# Side chains at a nanobody interface with a copper-binding protein

The target is a copper-binding protein from unclassified Acidobacteriota: MMILKATLSVSCRQQLRVNDAPATPTPATVTGTPLELPSPVIGKPYFGTGVITIINRKEGGIEIKHEEIKGLMPAMTMEFLVKTRSLLNEVQVGNRVDFTVVETGKGEFITELKKTVQ

The starting nanobody, numbered sequentially along its chain: EVQLVESGGGLVQAGGFLRLSCELRGSTFRNRPMAWFRQAPGKEREFVAGMGMYTVYAEFVKGRFTISRDNAKSTVYLQMSSLKPEDTAIYFCARTRSYFGPFTEENVEYWGRGTQVTVSS

All structures and binding outcomes here are computed predictions, not laboratory measurements.

## CDR3 and CDR2 contacts

Incorporating Asn107 to Gln in the binder is predicted to leave affinity about the same. In CDR3, Asn107 rests against target Lys106. The longer Gln, in a different binding pose, lies against target Leu37 and hydrogen-bonds to its backbone. Neither arrangement has a clear advantage, so the starting design remains the running best.

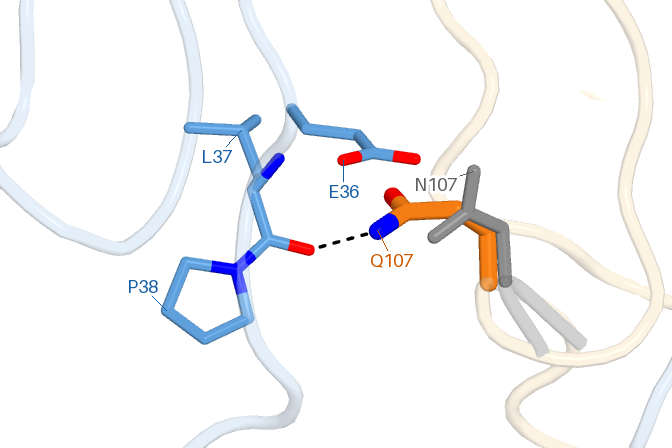
Asn107 to Gln near target Glu36, Leu37 and Pro38, with the old side chain gray, the new one orange and target residues blue. Here and below, any dashes link polar atoms that lie close in one sampled model; the text goes by what most predictions agree on, which may be fewer bonds.

The Ser98 to Asn variant is predicted to engage the target less strongly than the running best. Ser98 in CDR3 hydrogen-bonds to target Glu108. The variant cannot be placed reliably, so its contacts are unknown, but a small hydroxyl may fit beside this carboxylate better than a bulkier amide. Ser stays.

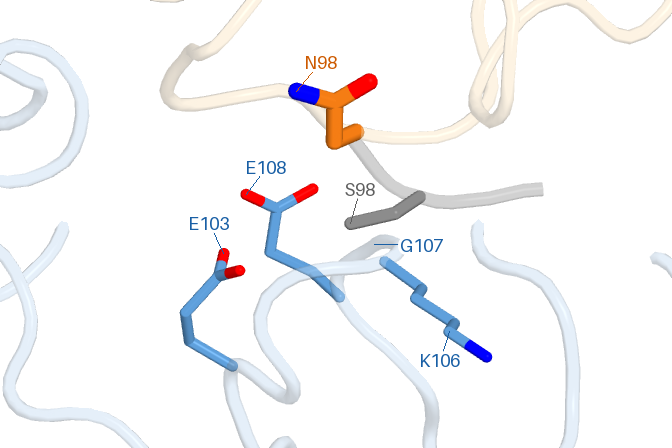
Ser98 to Asn, with target Glu103, Lys106, Gly107 and Glu108.

Tyr54 to Gln, in CDR2, leaves expected affinity essentially as is. The Tyr ring lies against target Pro38, whereas Gln only grazes target Leu35. As the pose shifts, binder Ser27 gains a hydrogen bond to target Asn56 and binder Met53 meets target Leu37, perhaps compensating for the ring. The substitution is not kept.

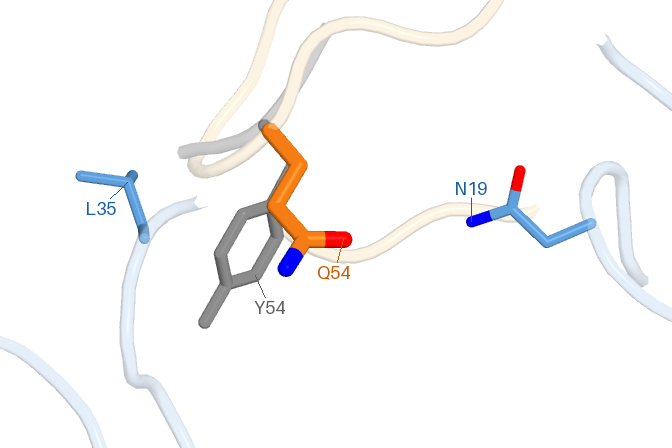
Tyr54 to Gln, with target Asn19 and Leu35.

Incorporating Arg95 to His in CDR3 is not expected to alter affinity appreciably. Arg95 forms salt bridges with target Glu59 and Glu79. His finds no lasting partner, and binder Asn107 also leaves target Lys106. The contacts do not explain why these losses cost so little, a reminder that a modelled salt bridge need not be essential. The running best keeps Arg.

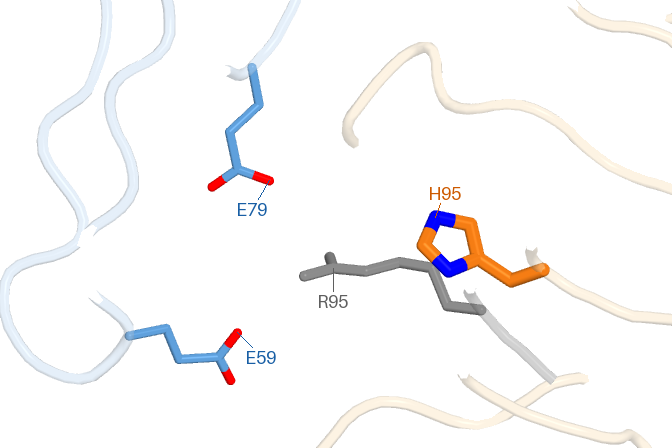
Arg95 to His, with target Glu59 and Glu79.

The Phe100 to Lys variant is modelled as binding less strongly than the running best. Phe100 in CDR3 nestles among target Pro40, Leu72, Met73 and Glu108, a mostly nonpolar patch. The variant has no trustworthy pose, but placing a charge against such a surface probably costs hydration while giving up the ring's packing. Phe stays.

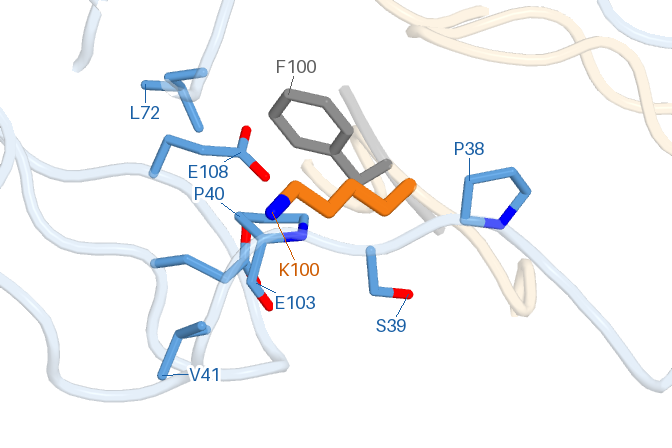
Phe100 to Lys, with target residues including Pro40, Leu72 and Glu108.

Tyr54 to Arg leaves predicted affinity much as it is. In place of the ring's contact with target Pro38, Arg hydrogen-bonds to the target's Leu37 backbone and to Ser39, which it also leans on. The shifted pose adds a salt bridge from binder Glu106 to target Lys106. These polar bonds may do little more than replace bonds to water, and Arg is not carried forward.

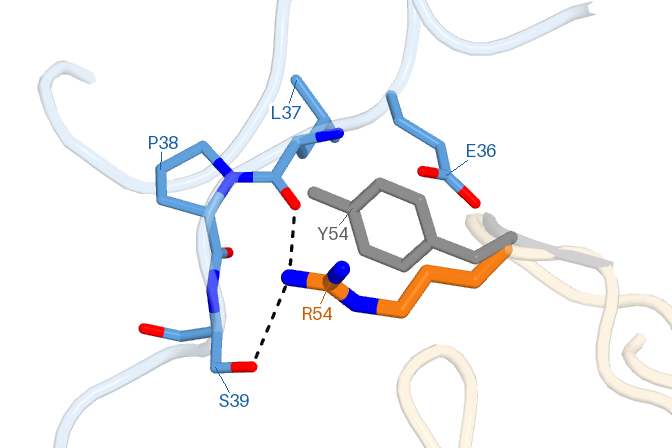
Tyr54 to Arg, with target Glu36, Leu37, Pro38 and Ser39.

## CDR1 and the target's strands

Incorporating Arg30 to Pro is predicted to boost affinity. Arg30 only brushes target Glu63 and Thr77, and Pro makes similarly faint contact with target Glu79. The larger changes involve its neighbours: binder Thr28 gains a hydrogen bond to target Asn56, and binder Phe29 settles onto target Ile54 and Asn56. Meanwhile, binder Asn31 leaves target Met76, and binder Arg32 loses its salt bridge to target Glu79.

Proline restricts the backbone, so it plausibly favors a loop shape that presents nearby side chains to the target's strands. The Pro30 design becomes the running best.

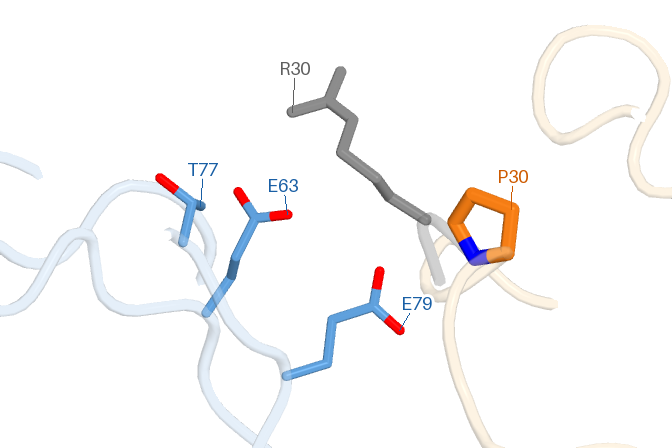
Arg30 to Pro, with target Glu63, Thr77 and Glu79.

The Arg32 to Ser variant is expected to hold the target less strongly than the running best. Even without its salt bridge, Arg32 lies along target Glu79 and Leu81 and makes backbone-mediated hydrogen bonds with Glu79. The variant's placement is uncertain, but Ser is probably too short to cover the same surface. Arg stays.

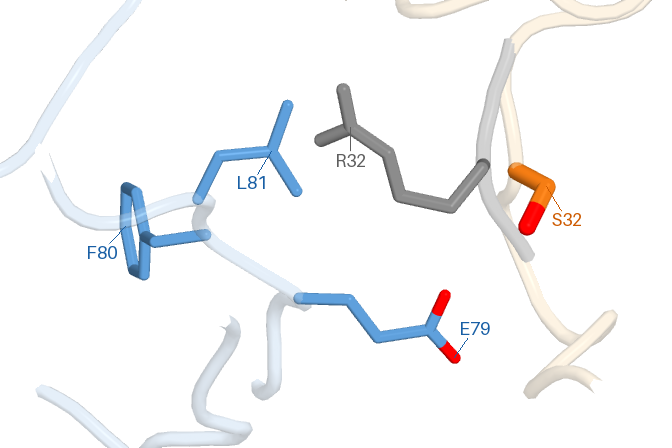
Arg32 to Ser, with target Glu79, Phe80 and Leu81.

## CDR2 and its surroundings

Tyr54 to Trp leaves computed affinity about level. In the running best, Tyr54 sits against target Leu37. The larger Trp only skims target Ala28, Leu37 and Pro38, while binder Glu106 gains a salt bridge to target Lys106. With Gln, Arg and Trp all faring like Tyr, this position appears tolerant of varied chemistry. Tyr is retained.

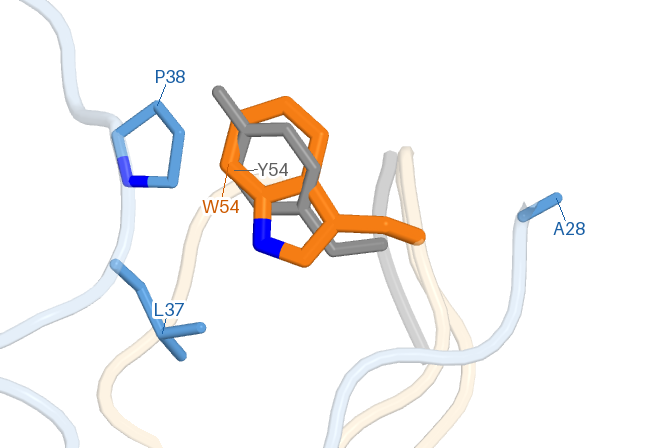
Tyr54 to Trp, with target Ala28, Leu37 and Pro38.

Incorporating Glu59 to Asn in the binder's CDR2 is predicted to make little difference to affinity. Although the pose shifts, neither side chain keeps a consistent contact with the target, which probably explains why removing the charge matters so little. The running best is unchanged.

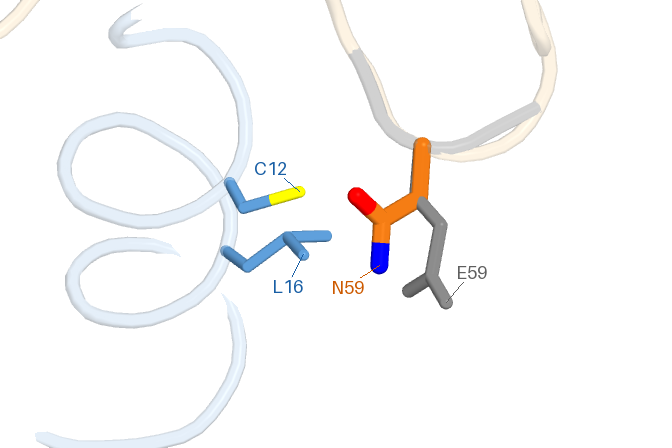
Binder Glu59 to Asn, with target Cys12 and Leu16.

## CDR1 beside target Glu79

The Asn31 to Phe variant is predicted to engage the target less strongly than the running best. Asn31 lies against target Glu79 and hydrogen-bonds to it through both side chain and backbone. No dependable pose emerges with Phe. Its ring cannot replace the side-chain hydrogen bond and probably suits this acidic surface poorly, so it is dropped.

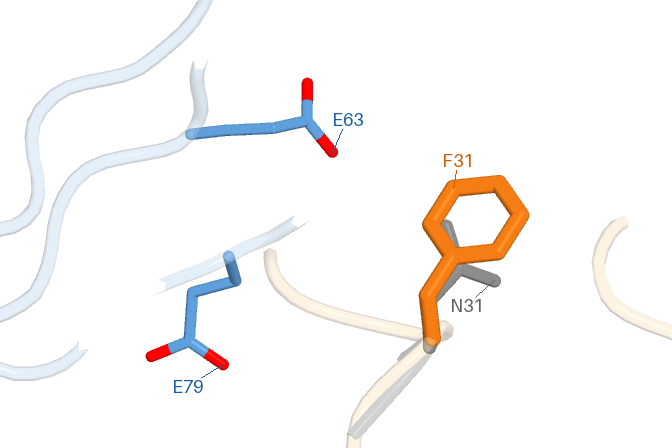
Asn31 to Phe, with target Glu63 and Glu79.

Asn31 to Arg greatly improves predicted affinity. Arg keeps the backbone hydrogen bond and packing with target Glu79, though not the side-chain hydrogen bond. It also lies along target Thr77 and reaches target Glu63 to form a salt bridge. In the shifted pose, binder Asn107 loses contact with target Lys106.

Phe and Arg are both larger than Asn, so size alone is an unlikely explanation. A flexible, positively charged side chain seems to be what suits these two glutamates. Arg31 joins Pro30 in the running best.

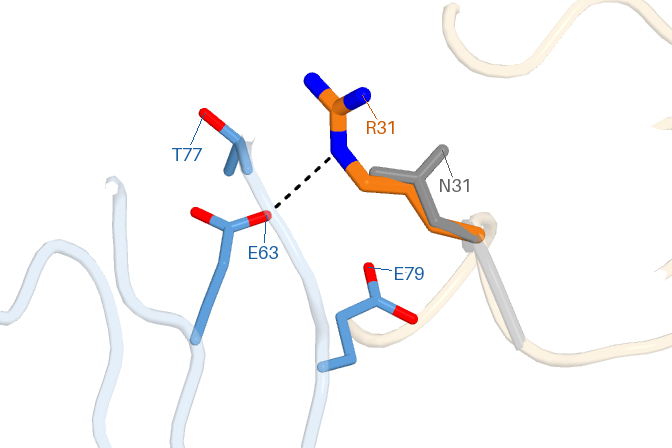
Asn31 to Arg, with target Glu63, Thr77 and Glu79.

## From the edge of CDR2 to CDR3

Incorporating Glu59 to Gly in the binder is not expected to change affinity much. The pose moves, but Gly, like Glu, has no stable target partner. As in the Asn trial, this side chain appears to contribute little to the interface. The substitution is not kept.

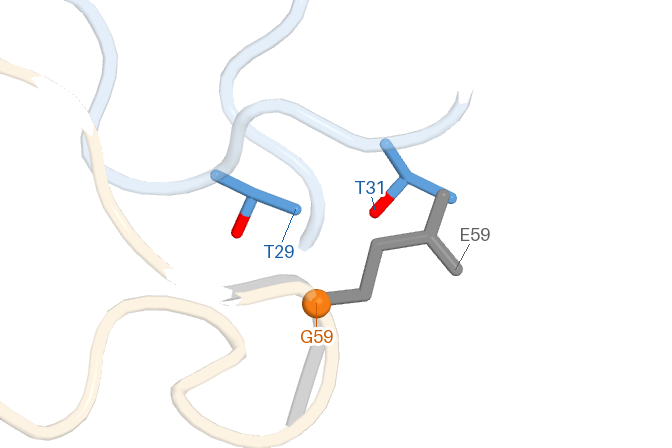
Binder Glu59 to Gly, with target Thr29 and Thr31.

The Phe100 to Lys variant, now made alongside Pro30 and Arg31, is predicted to bind far less strongly than the running best. Phe's close fit against target Pro40, Leu72, Met73 and Glu108 gives way to glancing contacts with Gly71, Leu72 and Glu108. Lys forms no salt bridge with that glutamate, and binder Ser98 loses its hydrogen bond to it.

Binder Arg97 gains packing against target Leu81 and Phe109, but this does not make up the loss. The same direction of change in two backgrounds suggests that position 100 needs a nonpolar surface, and Phe stays.

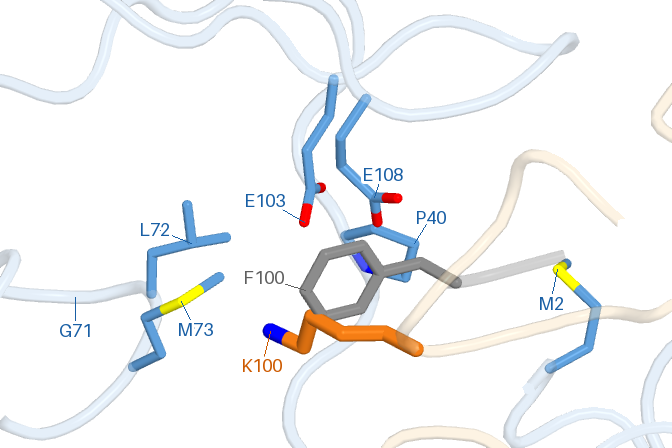
Phe100 to Lys, with target residues including Pro40, Gly71, Leu72, Met73 and Glu108.

Tyr99 to Glu, in CDR3, sharply weakens expected affinity. Tyr99 presses against target Met78 and Glu108. Its hydroxyl bonds to the backbone of target Glu79, and its own backbone bonds to Glu108. The variant cannot be positioned with confidence, but Glu removes the ring and would probably be repelled by the target's glutamates. Tyr is retained.

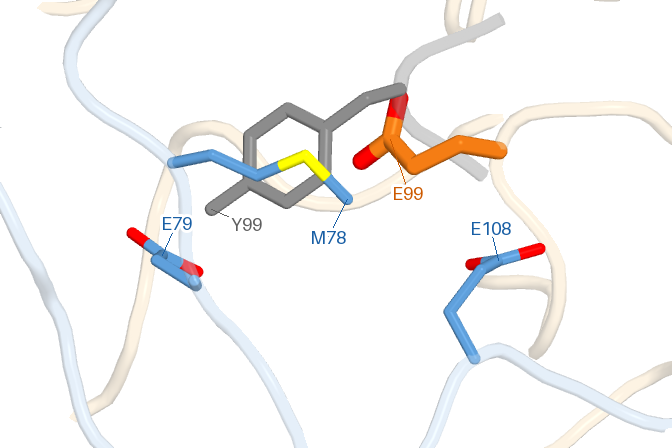
Tyr99 to Glu, with target Met78, Glu79 and Glu108.

Incorporating Arg97 to Tyr in CDR3 is predicted to raise affinity. Arg97 only grazes target Lys106, Gly107 and Glu108, whereas Tyr fits against target Leu81, Lys106 and Phe109. An aromatic ring plausibly suits these nonpolar groups, including the hydrocarbon stem of the lysine.

The pose also adjusts around target Glu59: binder Thr28 hydrogen-bonds to it through side chain and backbone, binder Phe29 lies against it, and the like charge of binder Glu109 is no longer close. Binder Arg31 and Tyr99 lose their packing against target Thr77 and Glu108, respectively. The gain may therefore reflect both the ring and the wider rearrangement. Tyr97 is carried forward.

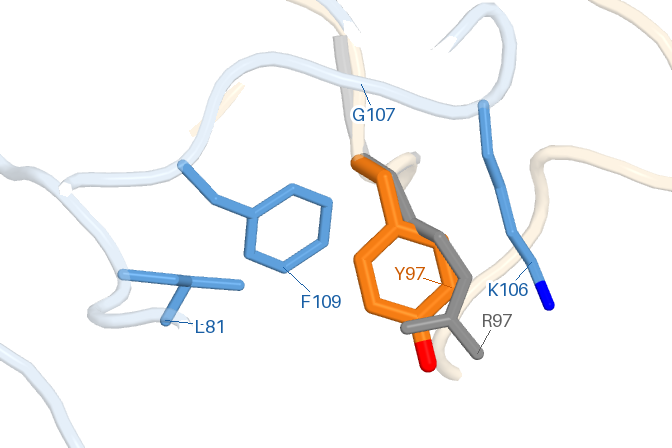
Arg97 to Tyr, with target Leu81, Lys106, Gly107 and Phe109.

## The whole interface

The best design overall combines Arg30 to Pro, Asn31 to Arg and Arg97 to Tyr. Its interface is modelled with confidence, and it is predicted to bind far better than the starting design.

Its sequence is: EVQLVESGGGLVQAGGFLRLSCELRGSTFPRRPMAWFRQAPGKEREFVAGMGMYTVYAEFVKGRFTISRDNAKSTVYLQMSSLKPEDTAIYFCARTYSYFGPFTEENVEYWGRGTQVTVSS

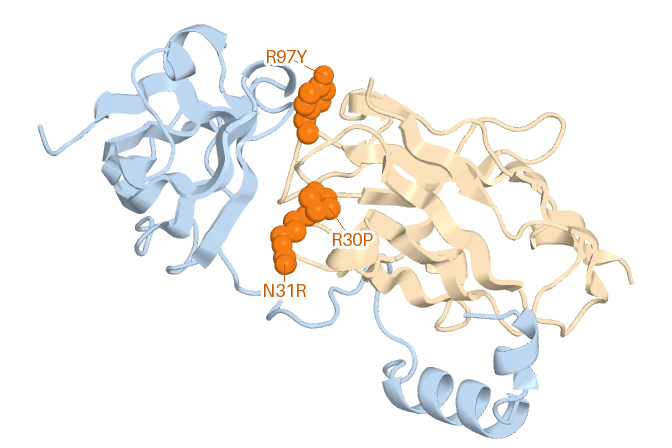
The final complex, with the target pale blue, the binder pale orange and the side chains that differ from the start as orange spheres.

The predictions favor an aromatic CDR3. Binder Tyr97 covers target Leu81 and Phe109, Tyr99 lies on target Met78, and Phe100 occupies the target patch of Pro40, Leu72 and Met73. Among these rings, the small Ser98 supplies a hydrogen bond to target Glu108.

In CDR1, they favor Pro at binder position 30, apparently helping Thr28 and Phe29 meet the target around Asn56, and long, positive side chains at 31 and 32 beside target Glu79. Arg31's salt bridge to target Glu63 is not among the final contacts, so its benefit may not depend on that one pairing. Binder positions 54, 59, 95 and 107 tolerate the substitutions tried, without gain.

The predictions argue against swapping the binder's rings for charges, as with Glu at 99 or Lys at 100, and against enlarging Ser98 to Asn, shortening Arg32 to Ser or placing Phe at 31 against the acidic surface.